Client: The site on this mobilization protein from Gammaproteobacteria mixes acidic side chains with aromatic and aliphatic ones. How can an antibody Fv cover the greasy parts while giving the charges polar partners?

The target sequence: MLISSFHERQTRNNEKIKQLLNFLKEETYSDFKTLMLLFGFRDHKSLYSLLAKTERMGLIQKHVLESRTMKISLWGITSDGWRWC

The starting Fv: VH: EVQLQESGPSLVKPSQTLSLTCSVTGDSITFKLWSWIRKFPGNKLEYMGYITGSGYTYYHPSLKSRISITRDTSKNQHYLQLSSVTTEDTATYYCANLGRGYWGEGTLVTVSA VL: DIVLTQSPATLSVTPGDSVSLSCRASQSISKSLHWYQQKSHESPRLLIKYADHLMSGIPSRFSGSGSGTDFTLSINSVETEDFGMYFCQQSRSFPYTFGGGTKLEIK

Backbone model:
């Protein structure tokens, strides 16, 4: 991978992480549908990737909750995530 | 700037349904998680449940058979219904966005024959 | 449910005293512990998020510390406006839970 392409991709990933964490600092938790609408992702794979990476970094955590007819996932900011940005 | 206000009857008879409205001004309810919390006599706080910006709900397991939280985004309101109330449901009821620390003024609901 | 135990139930102090309020969780909640103040006939006021972050507009005499299961809210030099109830609340798992409260009252 070219160094410039790596830096560009890393910068863009960090920007998306910052946007996610800044939103979650104000709201604490959010669901997948809200995050898709708010950030304008065009496909679910991109958002799942961001959420998975951010969670592996310890900056958010996933909560799976039962609704009346389905399970829903919420992502909440951790104290590390709150301080990261 | 953001204000939450609970409204509804202050007196409800046992076995009836308690119905409350939370009106939000200064912010949209569409992208936020909105909670209902009640404070019993003696200062005990109980988290009752929430509704998300997408309309998903969570209810405390002890209330699950009796509680309903709904919303109307066009009116910027969300609602609490608690059925089959008893005198043990006497409390001050609050709506809140806990992430931002916004709470309504609270409304005392007394359940009495 | 995660139980939050606050102690003492009541603190009687003179303005100018410094105090510490305890909140203990029944299991680790990392730093997902928040502190509220509630004065008579008012709604709760968020003081501290995530154990140690002082909210904007809250006087610097308030501070928080702790992680895991043991948390402390400290007030340096209590002022007359500080008397009232103090609650901790956890956001580590649903349902959210609150502590039983500590009443800070004038001696």
């Amino acid at each position: 991978m070219l160094i410039s392409s790596f830096h560009e991709r890393q910068t863009r990933n960090n920007e998306k992480i910052k946007q996610l964490l800044n939103f979650l600092k104000e709201e604490t938790y959010s669901d997948f549908k809200t995050l898709m609408l708010l950030f304008g992702f065009r496909d679910h794979k991109s958002l799942y990737s961001l959420l998975a990476k951010t969670e592996r970094m310890g900056l958010i955590q996933k909560h799976v909750l039962e609704s009346r007819t389905m399970k829903i996932s919420l992502w909440g900011i951790t104290s590390d995530g709150w301080r990261w940005c | 700037e953001v204000q939450l206000q609970e409204s509804g009857p202050s007196l409800v008879k046992p076995s009836q349904t308690l119905s409350l409205t939370c009106s939000v001004t200064g912010d949209s309810i569409t992208f936020k998680l909105w909670s209902w919390i009640r404070k019993f006599p003696g200062n005990k706080l109980e988290y009752m449940g929430y509704i998300t910006g997408s309309g998903y709900t969570y209810y405390h397991p002890s209330l699950k058979s009796r509680i309903s939280i709904t919303r109307d985004t066009s009116k910027n309101q969300h609602y609490l219904q608690l059925s089959s109330v008893t005198t043990e449901d006497t409390a001050t009821y609050y709506c809140a966005n806990l992430g931002r620390g916004y709470w309504g003024e609270g409304t005392l609901v007394t359940v009495s024959a | 449910d995660i139980v939050l135990t606050q102690s003492p139930a009541t603190l009687s102090v003179t303005p100018g005293d410094s105090v510490s309020l305890s909140c203990r969780a029944s299991q680790s909640i990392s730093k997902s512990l928040h502190w509220y103040q509630q004065k008579s006939h008012e709604s709760p006021r968020l003081l501290i998020k995530y154990a140690d972050h002082l909210m904007s507009g809250i006087p610097s005499r308030f501070s928080g510390s702790g992680s895991g299961t043991d948390f402390t809210l400290s007030i340096n030099s209590v002022e007359t406006e500080d008397f009232g109830m103090y609650f901790c609340q956890q956001s580590r798992s649903f349902p959210y839970t609150f502590g039983g409260g500590t009443k800070l009252e004038i001696k």

Consultant: At the start, the heavy chain (HC) handles the acids: HC R100 forms salt bridges with target E26 and E27, while HC T52 and S54 hydrogen-bond to target D31. Light-chain (LC) aromatics cover target Y29 and W82. Numbering is sequential along each chain. All structures and outcomes here are predictions about the interface, untested by experiment.

Client: What does HC L33M + HC Y58K + LC R92Q do?

Consultant: It ranks worse than the start. Originally HC L33 grazes target Y29, HC Y58 has no lasting contact, and LC R92 hydrogen-bonds to target Q61. The variant cannot be placed reliably on the target, so contacts cannot tell us which replacement is responsible.

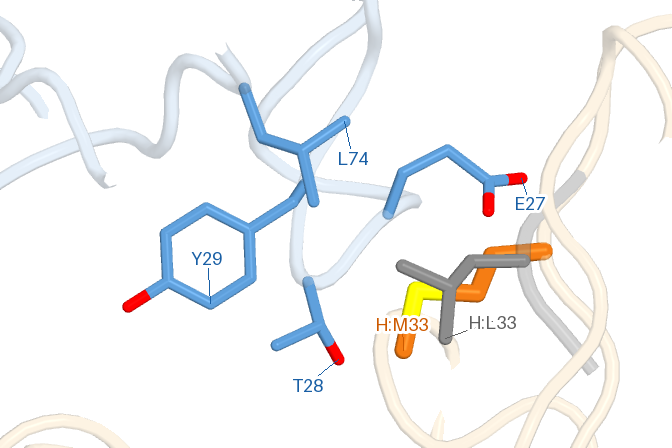
HC L33M near target E27, T28, Y29 and L74, with the old side chain gray, the new one orange and target residues blue. In every panel, a dashed line is a polar contact in that particular model; the text goes by what most predictions agree on, which may be fewer bonds.

Client: And LC H53F, in CDR-L2?

Consultant: The ranking is essentially unchanged. Histidine and phenylalanine both rest against target W82, which suggests that either ring can cover the indole.

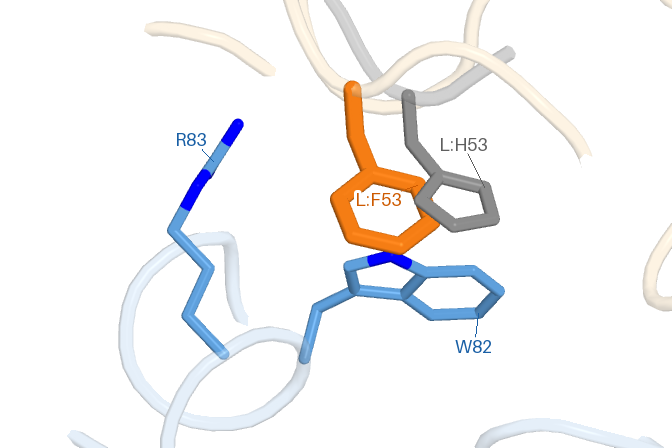
LC H53F beside target W82 and R83.

Client: What about LC R92N, in CDR-L3?

Consultant: It is computed to be neutral. Asparagine gives up arginine's hydrogen bond to target Q61 and only brushes target Y29 and H63, so that bond appears dispensable.

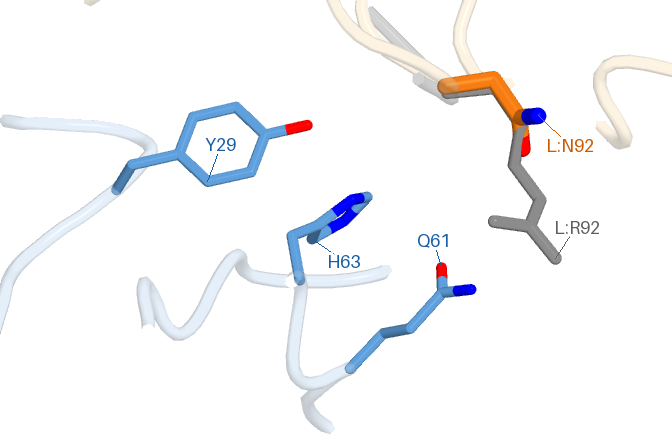
LC R92N with target Y29, Q61 and H63.

Client: How does LC S30T fare?

Consultant: It ranks about level with the start. Either hydroxyl side chain at this CDR-L1 position just skims target S79, and the added methyl group finds no new partner.

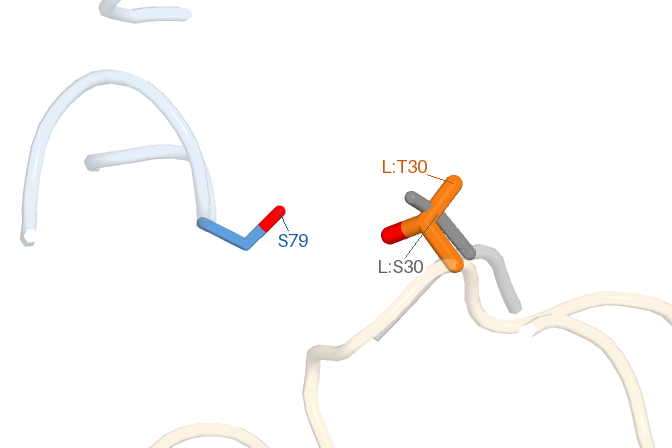
LC S30T next to target S79.

Client: What happens with LC Y50W + LC H53E + LC R92L?

Consultant: Together they rank about the same. In CDR-L2, LC W50 keeps tyrosine's contacts with target I77, S79 and W82 and adds T78, but loses the hydrogen bond to the I77 backbone. LC E53 stays against target W82 and gains a salt bridge to target R83, while LC L92 drops the bond to target Q61. Gains and losses may cancel.

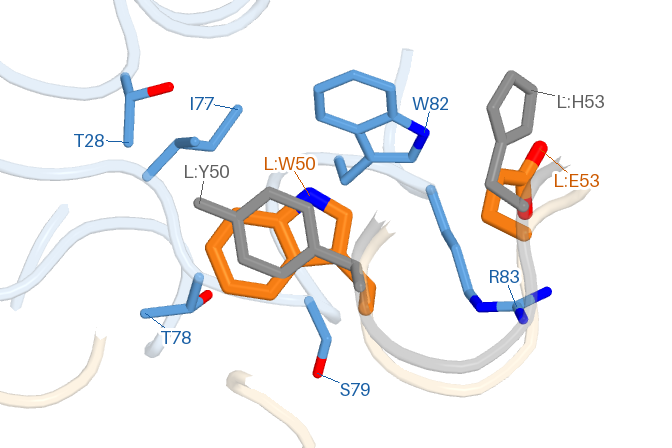
LC Y50W + LC H53E among target T28, I77, T78, S79, W82 and R83.

Client: And LC R92Y?

Consultant: This is also computed to be neutral, leaving the start as the best design so far. Tyrosine trades the bond to target Q61 for glancing contact with target Y29 and H63, while LC S30 gains a hydrogen bond to target S79.

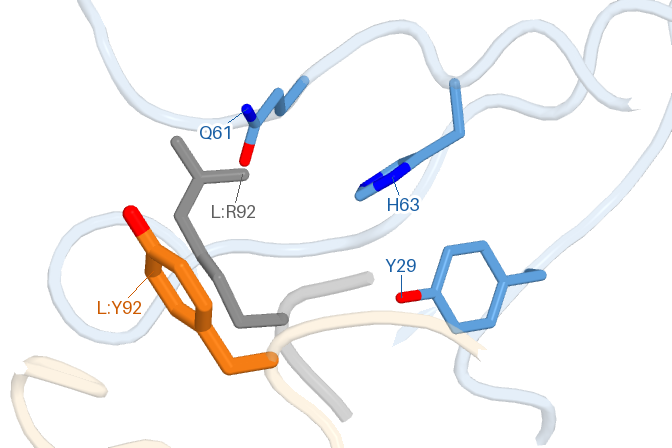
LC R92Y near target Y29, Q61 and H63.

Client: What does HC K32H do in CDR-H1?

Consultant: It ranks better and becomes the best design so far. Lysine lies against target E27 without a salt bridge, whereas histidine sits against target E26 and hydrogen-bonds to its backbone. Elsewhere, HC Y50 and Y58 engage target H63, although HC F31 leaves target T34 and L37 and HC T52 loses its bond to target D31. Beside these acids, a well-placed hydrogen bond may matter more than a positive charge.

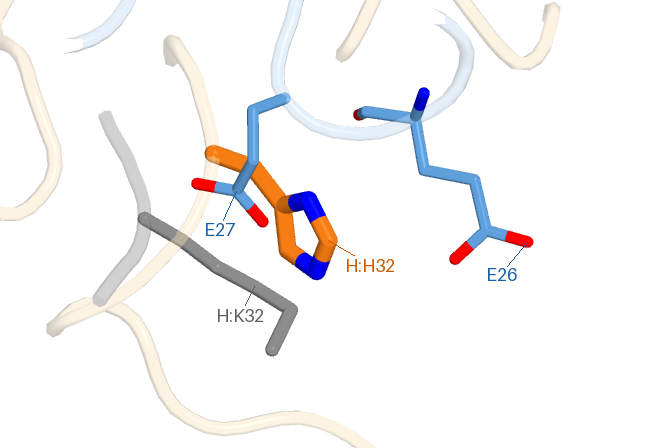
HC K32H beside target E26 and E27.

Client: With that histidine carried forward, what about LC F94I?

Consultant: It is computed to be strongly unfavorable. In CDR-L3, phenylalanine contacts target Y29 and H63; isoleucine keeps both and adds L65. However, HC Y50 loses target H63, and HC H32 no longer nestles against target E26, though other contacts form. The flat ring may support the surrounding interface in a way that a branched side chain cannot.

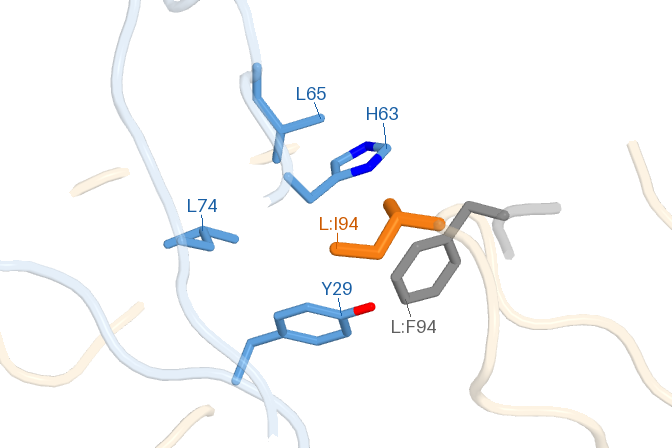
LC F94I with target Y29, H63, L65 and L74.

Client: How does HC F31M compare?

Consultant: It ranks far worse. Phenylalanine has no persistent contact at this stage, while methionine reaches target F23 and T34. But the binder shifts, giving up the packing of HC H32 against target E26 and HC L33 against target Y29, plus the bond from HC Y50 to target H63. The local gain seems to cost a better overall fit.

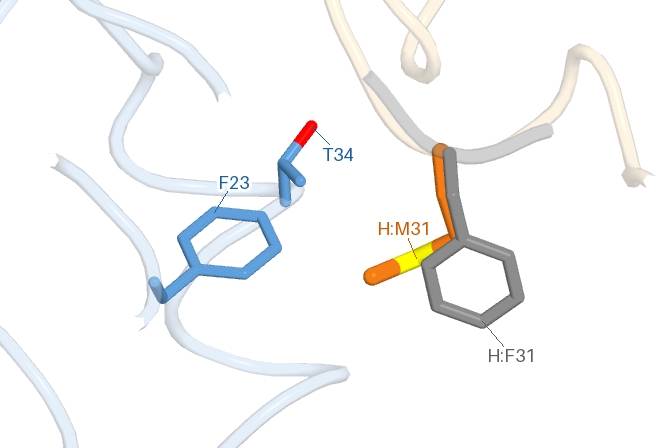
HC F31M near target F23 and T34, with the old binder overlaid on the new pose.

Client: And HC Y56M + LC R92L + LC F94T?

Consultant: The combination is computed to be highly unfavorable. Beforehand, HC Y56 in CDR-H2 covers target D31, I72 and L74, the LC R92 backbone bonds to target Q61, and LC F94 meets target Y29 and H63. No dependable pose emerges afterward. Losing both rings is a plausible cause, but the effects cannot be separated.

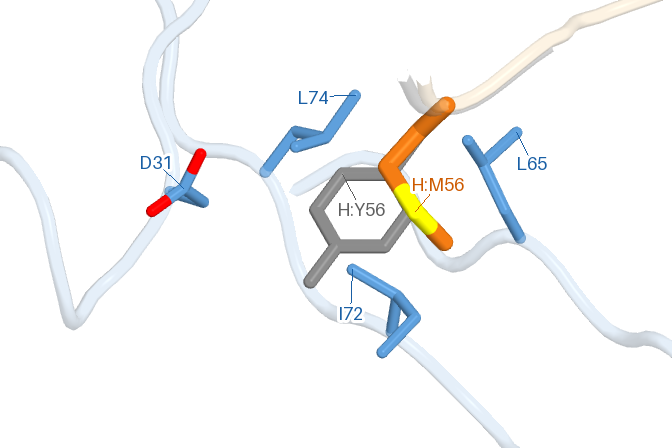
HC Y56M overlaid on the earlier pose, near target D31, L65, I72 and L74.

Client: What about HC F31I?

Consultant: It is computed to be favorable and joins HC K32H in the best design so far. Neither phenylalanine nor isoleucine touches the target consistently here, so the contacts do not explain the gain.

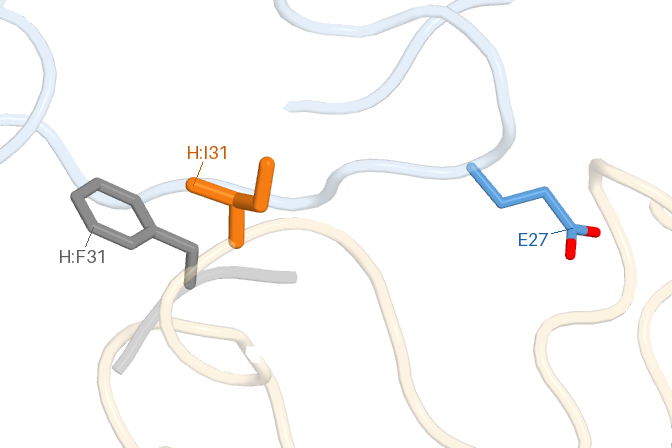
HC F31I with target E27.

Client: What does HC L33F do on that background?

Consultant: The variant ranks far worse. Leucine, in CDR-H1, lies against target E27 and Y29. Phenylalanine contacts target Y29 and L74, and its backbone bonds to E27. The binder moves, with HC H32 exchanging a bond to target T28 for one to E27, and HC Y50 losing target H63. The larger ring may be hard to accommodate among these neighbors.

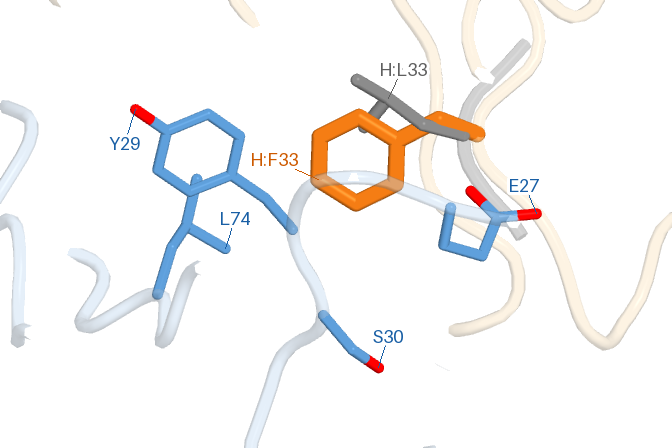
HC L33F near target E27, Y29, S30 and L74, with the old binder overlaid on the new pose.

Client: And HC L33F + LC K31D + LC Y96P?

Consultant: It ranks worse than the best design so far. HC F33 again reaches target L74 in a shifted pose. In CDR-L1, LC K31 sits near the like charge of target R83, whereas aspartate forms a salt bridge there and bonds to target S79. Proline in CDR-L3 removes the hydrogen bond and packing between LC Y96 and target E27. The improved charge pairing apparently fails to offset the other changes.

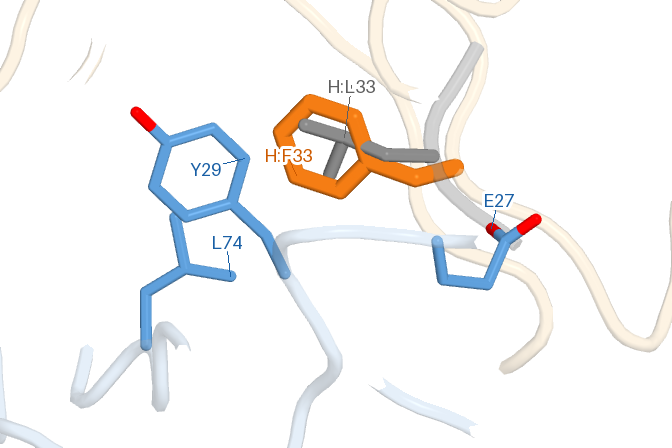
HC L33F beside target E27, Y29 and L74, with the old binder superimposed on the new pose.

Client: How about HC L33F + HC Y56G + LC K31D?

Consultant: That is computed to be strongly unfavorable. It replaces the leucine against target E27 and Y29, the tyrosine over target D31, I72 and L74, and the lysine near target R83. The resulting pose is too uncertain to assign new contacts or a cause.

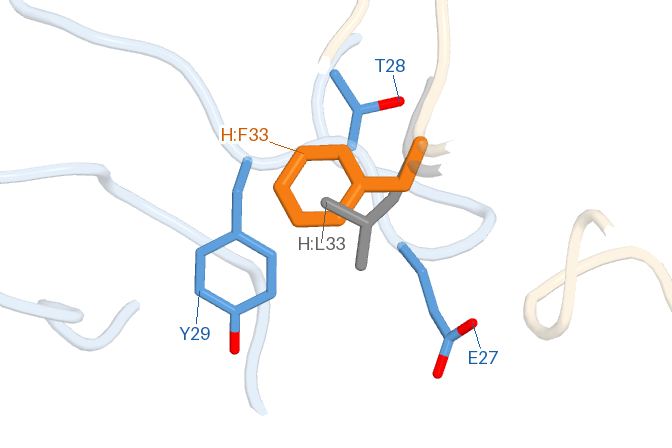
HC L33F overlaid on the earlier pose, near target E27, T28 and Y29.

Client: And HC L33F + HC Y56G + LC Y96P?

Consultant: This ranks better and is carried forward. HC F33 contacts target Y29 and L74, with its backbone bonded to target E27. HC G56 and LC P96 surrender the tyrosines' contacts and merely graze target D31 and Y29, respectively. The binder repositions: HC I31 reaches target L38 and HC H32 engages target E27, while HC Y50 leaves target H63.

Removing both tyrosines may give the phenylalanine room to settle. That remains an inference, since the variants that remove just one also carry LC K31D, so the credit belongs to the combination.

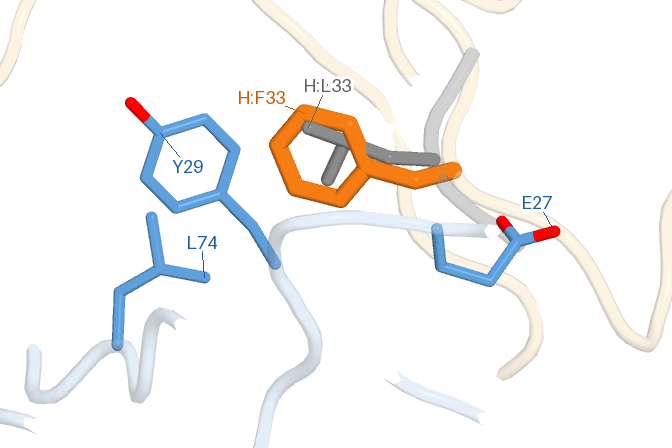
HC L33F with target E27, Y29 and L74, the old binder overlaid on the new pose.

Client: What about HC I31L + HC T57V + LC F94H?

Consultant: It ranks far worse. HC I31 now rests against target F23 and L38, whereas leucine only skims F23, E27 and T34. In CDR-H2, HC V57 gains a backbone bond to target S67, which threonine just brushes. LC H94 retains target Y29 and L65 but loses H63 and L74, and HC S54 lets go of target T34. Thinner hydrophobic coverage could explain the drop, though no replacement is isolated.

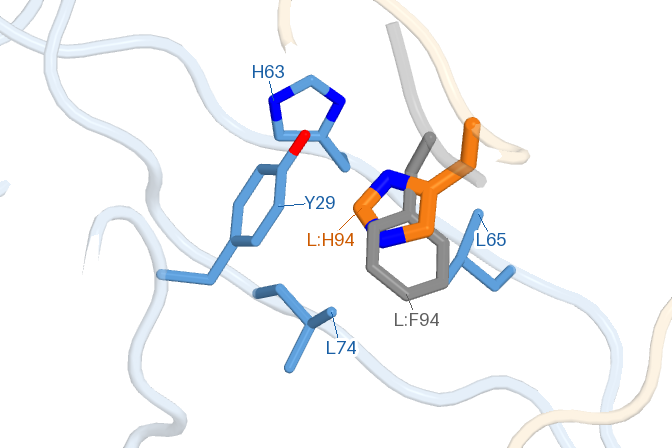
LC F94H among target Y29, H63, L65 and L74.

Client: Which design is best overall?

Consultant: The one carrying HC F31I + HC K32H + HC L33F + HC Y56G + LC Y96P. It ranks far better than the start, and its interface is predicted with confidence.

Its sequence: VH: EVQLQESGPSLVKPSQTLSLTCSVTGDSITIHFWSWIRKFPGNKLEYMGYITGSGGTYYHPSLKSRISITRDTSKNQHYLQLSSVTTEDTATYYCANLGRGYWGEGTLVTVSA VL: DIVLTQSPATLSVTPGDSVSLSCRASQSISKSLHWYQQKSHESPRLLIKYADHLMSGIPSRFSGSGSGTDFTLSINSVETEDFGMYFCQQSRSFPPTFGGGTKLEIK

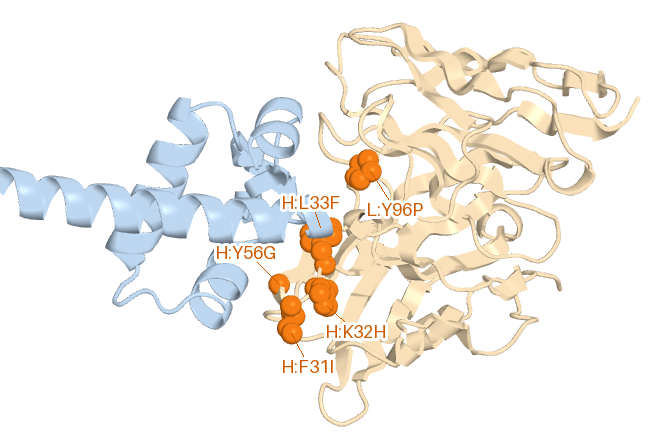
The final complex, with the target pale blue, the binder pale orange and side chains that differ from the start as orange spheres.

Client: What does this target want from a binder?

Consultant: The predictions favor polar partners for its acids. HC H32 and N97 hydrogen-bond to target E27, HC R100 adds a salt bridge, and the small hydroxyl residues HC T52 and S54 serve target D31.

For the hydrophobic surfaces they mostly favor rings: HC F33 and LC F94 over target Y29 and L74, HC Y50 and Y58 at target L74 and L65, and LC Y50 and H53 against target W82. Branched HC I31 meets target F23 and L38. LC positions 30, 53 and 92 tolerate the single replacements tried.

They argue against methionine at HC 31, replacing LC F94, or introducing HC F33 alone, since that ring is favored only alongside the compact HC G56 and LC P96. Avoid judging a replacement by its own new contacts, because it can disturb others across the interface.